# Mutating a nanobody against a ribonuclease P protein

Target, the ribonuclease P protein component from a Planctomycetota bacterium: MHEYVADNKLRKEEKLLTRAQFDVVFKGGRSAGNKRLVVHCIENQLGHPRLGLVVSTRFGNAVERNRFKRRIREVFRTHKSDIGSHDVVVLPSKRPESRTSTFDELGESLMKLIQKLASSDVQPT

Starting nanobody, numbered sequentially along its chain like the target: DVQLQESGGGLVQAGGSLRLSCAASGSDYSFAEMGWWRQAPGKEREFVARIVTDGYTYLADSVKGRFTISIDSAENTLALQMNRLKPEDTAVYYCFAIGDGQYWGQGTQVTVSS

All structures and binding effects described here came from computer modelling, and none was measured.

1. A32W/T53I lowered predicted affinity relative to the starting nanobody, which remained the reference. Ala32 in CDR1 had only grazed the target's Val38 and Lys94, while Thr53 in CDR2 lay at the edge of its Ser56, Leu91 and Lys94. Larger hydrophobic side chains can fill such gaps if there is room, but this variant could not be placed reliably on the target. Either mutation may have been responsible.

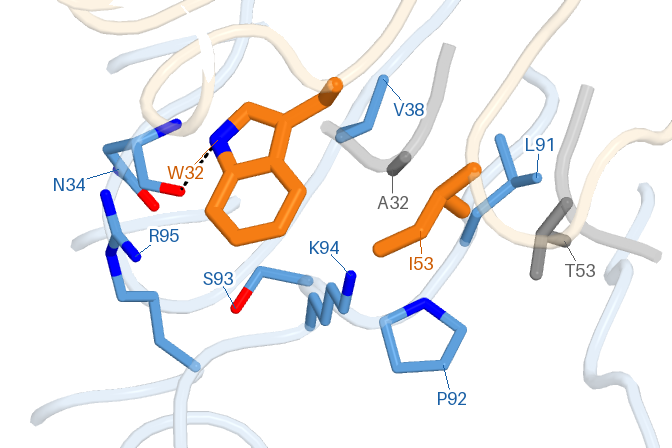
T53I and A32W near target Val38, Leu91 and Lys94, with old side chains in gray, new ones in orange and target residues in blue. These views use one predicted model apiece and draw its polar contacts as dashes; a bond that most other predictions lack is treated as absent in the text.

2. A32L was predicted to be harmful, and the model again found no convincing binding arrangement. Since leucine alone was enough to do this, the space beside target Val38 and Lys94 probably has little room for more than alanine. A light contact does not necessarily mean there is a cavity to fill.

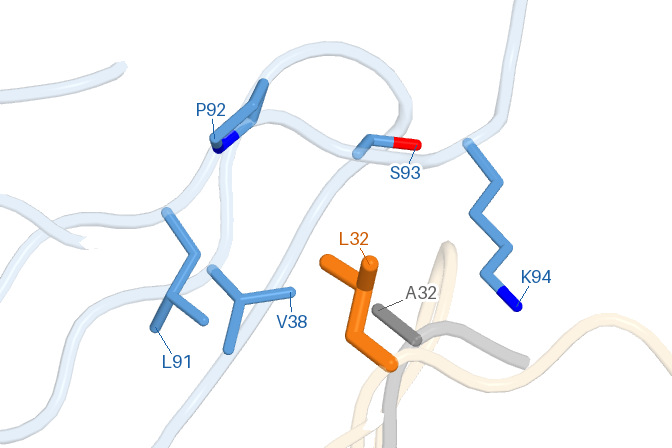
A32L with target Val38, Leu91 and Lys94.

3. With R50N/D54N, both in CDR2, predicted affinity fell. Arg50 had lain against the target's Phe26 and His40, hydrogen bonding to the backbone of the former and to the latter as well. Asp54 had hydrogen bonded to target Ser56 and rested against Arg58. Asparagine has neither arginine's reach nor aspartate's charge, so both changes could have mattered, but the modelled complex was too uncertain to tell.

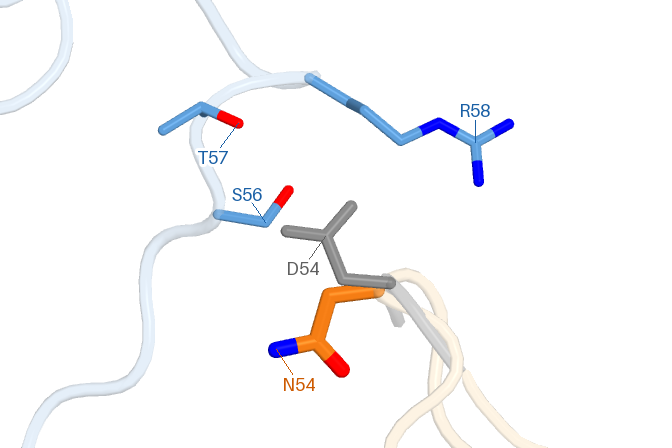
D54N beside target Ser56, Thr57 and Arg58, with the variant laid onto the earlier design's pose.

4. R50Y/G101L caused a large fall in predicted affinity and left the binding mode unresolved. A rigid tyrosine may be unable to reproduce Arg50's hydrogen bonds around target Phe26 and His40. In CDR3, Gly101 had skimmed the target's Gly33 and Asn34, where leucine could have been too bulky. The two explanations could not be separated.

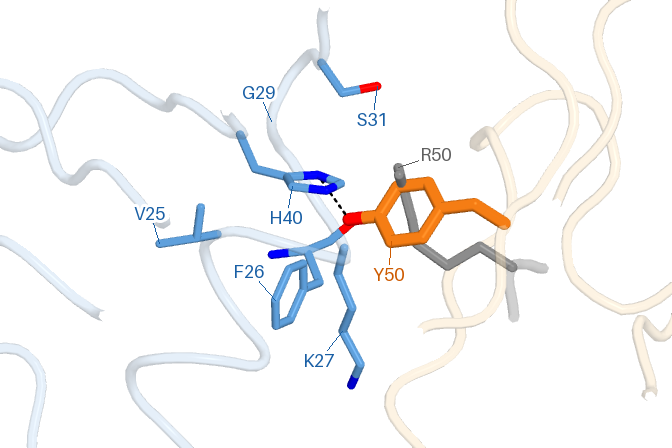
R50Y among target Phe26, Lys27, Ser31 and His40.

5. Predicted affinity rose with T53L/G55E, and this variant became the reference. Where threonine had made only glancing contact, Leu53 settled against the target's Val54, Ser56 and Leu91, a largely hydrophobic patch suited to leucine. Glu55 lightly brushed target Ser56, Thr57 and Arg58, where glycine had made no lasting contact. Nearby, the nanobody's Asp54 gave up Ser56 for a salt bridge to Lys94, its Val52 reached Leu91, and its Tyr56 met target Val54. Better packing by Leu53 is a plausible cause, although the mutations were not tested separately.

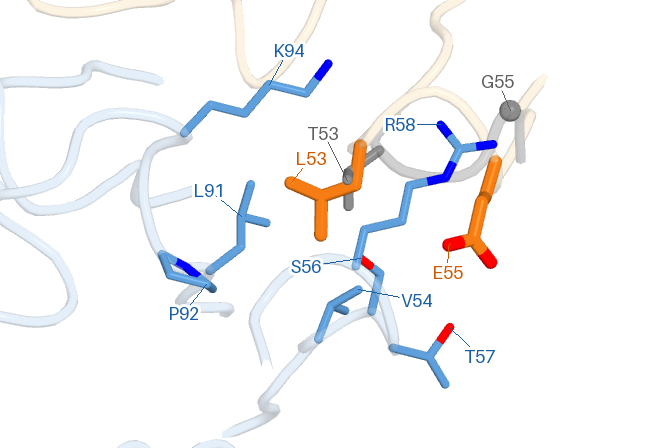
T53L and G55E with target Val54, Ser56, Arg58 and Leu91.

6. D100Y, in CDR3, was predicted to be very harmful. Asp100 had rested against the target's Lys35 and Arg95 and formed a salt bridge with Arg95. Tyrosine replaced that small, complementary charge with a bulky neutral ring, and no dependable complex emerged. This basic part of the target appears to favor an acidic partner.

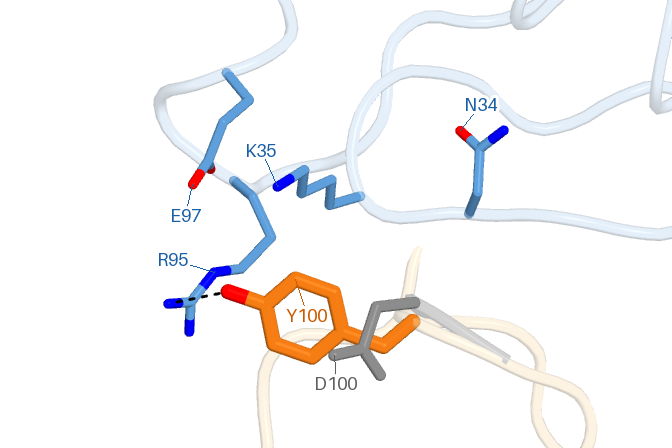
D100Y near target Asn34, Lys35 and Arg95.

7. Y58E sent predicted affinity sharply down, leaving the nanobody's placement uncertain. Tyr58 in CDR2 had lain against Phe26 on a target helix. A carboxylate is a poor cover for an aromatic ring and is costly to remove from water, which probably accounts for the loss.

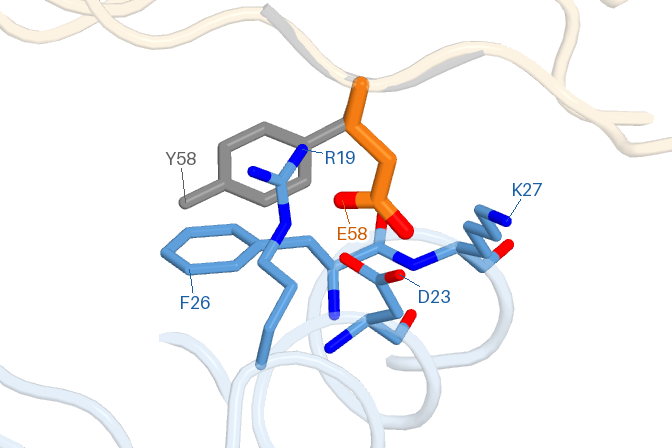
Y58E near target Asp23, Phe26 and Lys27, with the variant laid onto the earlier design's pose.

8. Y58M raised predicted affinity greatly and was carried into the reference. Methionine kept the contact with target Phe26, so this position evidently did not need a ring, and a flexible nonpolar chain may have fitted more comfortably. Elsewhere, the nanobody's Glu33 closed against His40, its framework Trp37 met the target's terminal Thr125, and Arg50 hydrogen bonded to the Thr125 backbone. Contacts from Val52 to target Leu91, Ile98 to Ser31 and Trp104 to Pro124 were lost. The benefit may therefore have come partly from a wider readjustment.

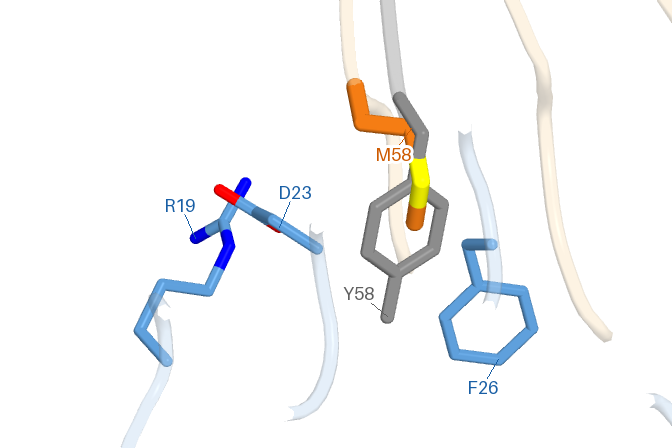
Y58M with target Arg19, Asp23 and Phe26.

9. Q102E, in CDR3, brought a steep drop in predicted affinity. Gln102 had hydrogen bonded to the backbone of target Ser31 and lain against Thr125. Glutamate instead touched Ala32, hydrogen bonded to the Gly33 backbone and formed a salt bridge with Lys116. Although Val52 regained target Leu91, the newly acquired contacts of Glu33, Trp37 and Arg50 disappeared. Glutamine can donate a hydrogen bond whereas charged glutamate cannot, and the new salt bridge apparently did not repay the disruption around the target's tail.

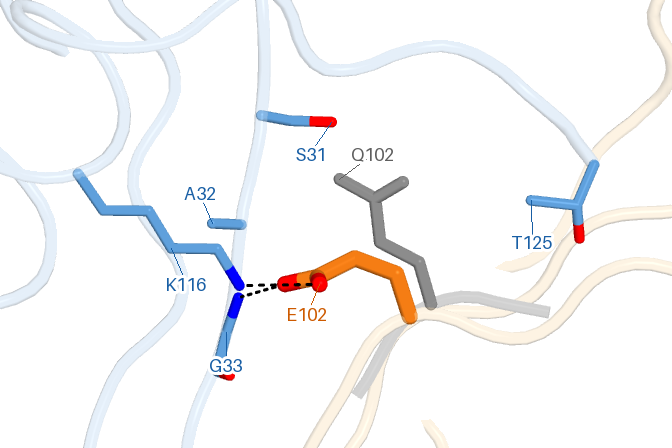
Q102E among target Ser31, Gly33, Lys116 and Thr125.

10. L53V/I98W was predicted to be strongly harmful and gave no trustworthy structure of the complex. Valine is shorter than leucine and may have fallen short of the target's Val54, Ser56 and Leu91. Ile98 in CDR3 had sat against target Val38, where tryptophan may have been too large. Both mutations preserved hydrophobic character but altered size, and their individual costs remained unknown.

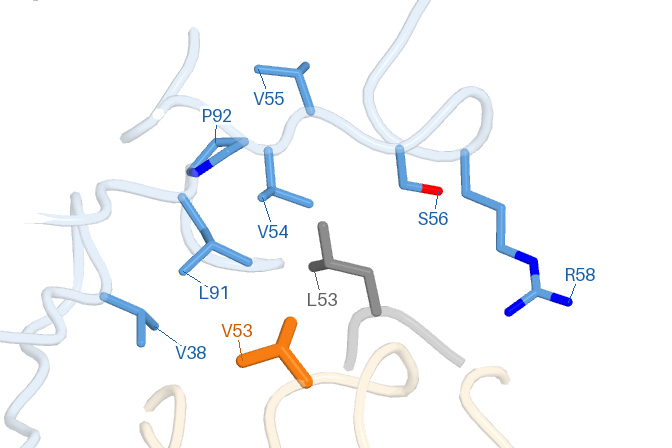
L53V near target Val54, Ser56 and Leu91.

11. Predicted affinity fell a long way with D54N. In the reference, Asp54 formed salt bridges with the target's Arg58 and Lys94. Asn54 held no persistent contact, and the nanobody adopted a different pose. Because asparagine is nearly the same size as aspartate, this variant points to the negative charge as the feature that mattered.

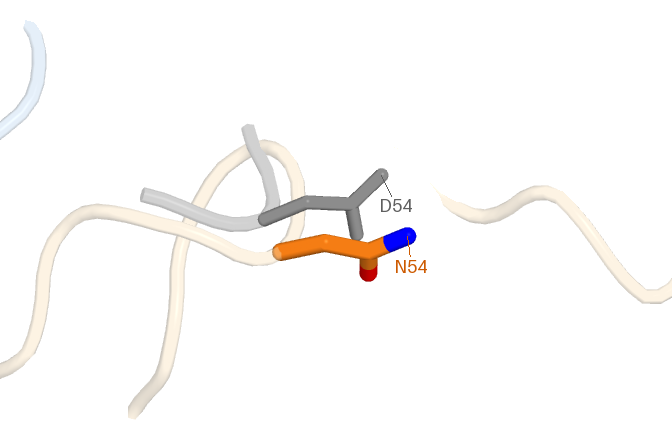
D54N with the old binder laid onto the new pose, where no target residue is close enough to be drawn.

12. Y56R, in CDR2, cut predicted affinity severely, and the model could not settle on a binding mode. Tyr56 had rested on the target's Val54. Arginine presumably provided a poorer nonpolar surface there, while adding positive charge toward an already basic target.

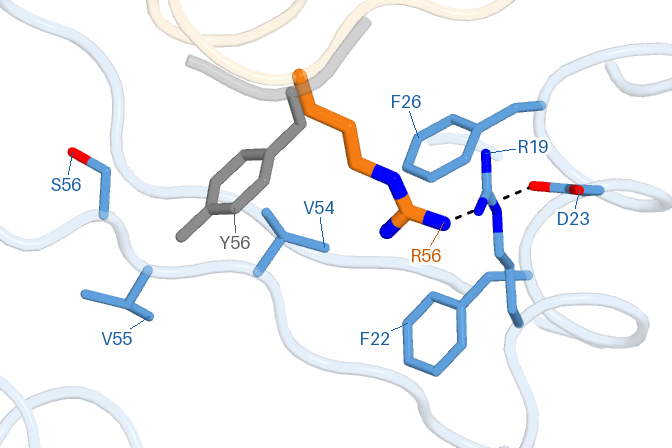
Y56R near target Arg19, Phe26 and Val54.

13. L53H also produced a large predicted loss. Histidine still touched the target's Ser56 and Leu91 and added contact with Pro92, including a hydrogen bond to its backbone, but it no longer reached Val54. The nanobody's Tyr56 lost Val54 too, Val52 shifted from target Phe26 to Leu91, and Leu59 lost its backbone hydrogen bond to Lys27. New contacts from Arg50 to Phe26 and Glu55 to Ser56 did not compensate. A polar ring seems to have fitted this patch less well than leucine, unsettling the rest of CDR2.

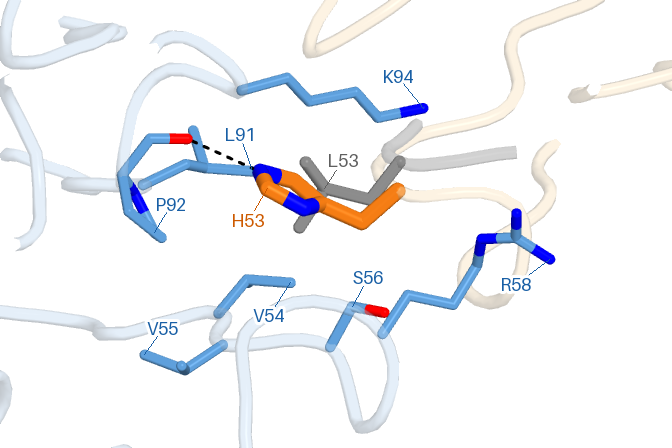
L53H with target Val54, Ser56, Leu91 and Pro92.

14. Y56M/G99R reduced predicted affinity. Met56 retained tyrosine's contact with target Val54 and added Phe26. In CDR3, Gly99 had grazed the target's Gly33, Asn34 and Val38, whereas Arg99 brought a positive charge close to Arg95. Glu33 and Arg50 found new hydrogen bonds around target Ser31, but Glu33 no longer lay against His40, and Trp37 left Pro124 and Thr125. Charge repulsion is a reasonable suspect, though neither mutation was isolated.

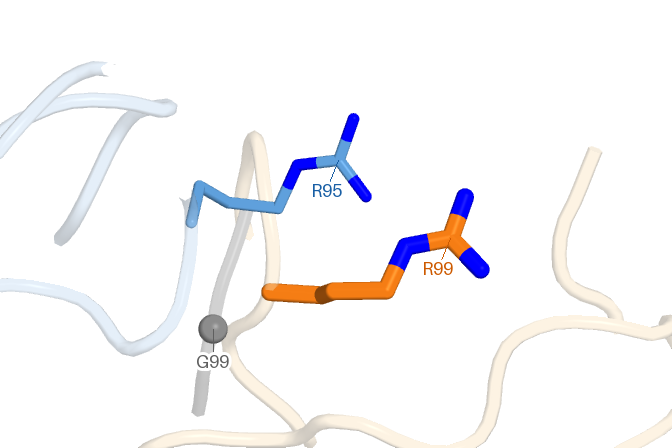
G99R beside target Arg95.

15. D28S was predicted to be harmless but offered no clear gain, so it was not kept. Neither aspartate nor serine at this CDR1 position engaged the target consistently. A contact from Glu55 to target Ser56 and the salt bridge from Asp100 to Arg95 appeared elsewhere, with no evident net effect. Unlike the charge of Asp54, this one had no steady partner and seemed dispensable.

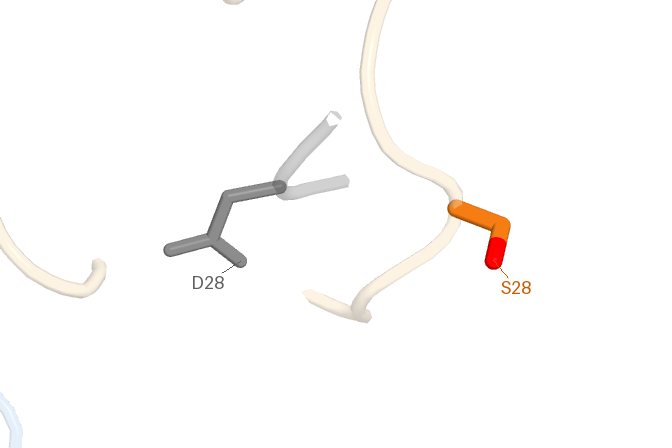
D28S with the old binder laid onto the new pose, where no target residue is close enough to be drawn.

16. S30G/G99N was predicted to be helpful and became the reference. In CDR1, Gly30 kept only a trace of serine's contact with target Lys94, but the neighboring Tyr29 now lay against that lysine. Asn99 went beyond glycine's faint contacts, resting against Lys94 and hydrogen bonding to its backbone. Asp100 formed its salt bridge with Arg95 and Gln102 gained a hydrogen bond to Ser31, while Asp100 left Lys35 and Gly101 lost a backbone hydrogen bond with Gly33. A small neutral amide plausibly suits this basic loop better than arginine did, but the credit belongs to the pair.

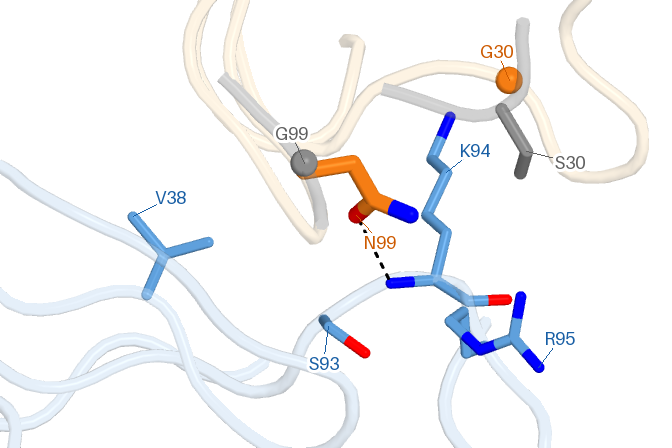
G99N and S30G with target Ser93, Lys94 and Arg95.

The best design overall carried S30G/T53L/G55E/Y58M/G99N. Its interface was modelled with confidence, and its predicted affinity was far above that of the starting nanobody.

Final sequence: DVQLQESGGGLVQAGGSLRLSCAASGSDYGFAEMGWWRQAPGKEREFVARIVLDEYTMLADSVKGRFTISIDSAENTLALQMNRLKPEDTAVYYCFAINDGQYWGQGTQVTVSS

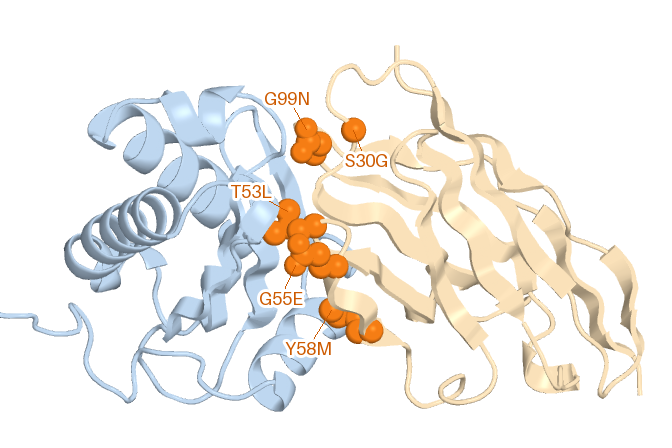
The whole final complex, with the target in pale blue, the binder in pale orange and the side chains that differ from the start as orange spheres.

Against this target, the predictions favor well-fitted nonpolar side chains over the hydrophobic surface. The nanobody's Val52 and Met58 covered target Phe26, Leu53 and Tyr56 covered Val54, with Leu53 also reaching Leu91, and Ile98 met Val38. They also favor acidic residues with definite basic partners: Asp54 for target Lys94 and Asp100 for Arg95. Framework Asp61 paired similarly with Lys27, though it was never varied.

Hydrogen bonds completed the modelled interface, from the nanobody's Arg50 to the backbones of target Phe26 and Thr125, from Glu33 to His40, from Asn99 and the Phe31 backbone to Lys94, and from a neutral Gln102 to Ser31 and Thr125. The predictions argue against bulk at nanobody position 32, histidine at 53, loss of the acid at 54 or 100, arginine at 56, and glutamate at 58 or 102. More tentatively, they discourage replacing Arg50 or placing a positive charge near target Arg95.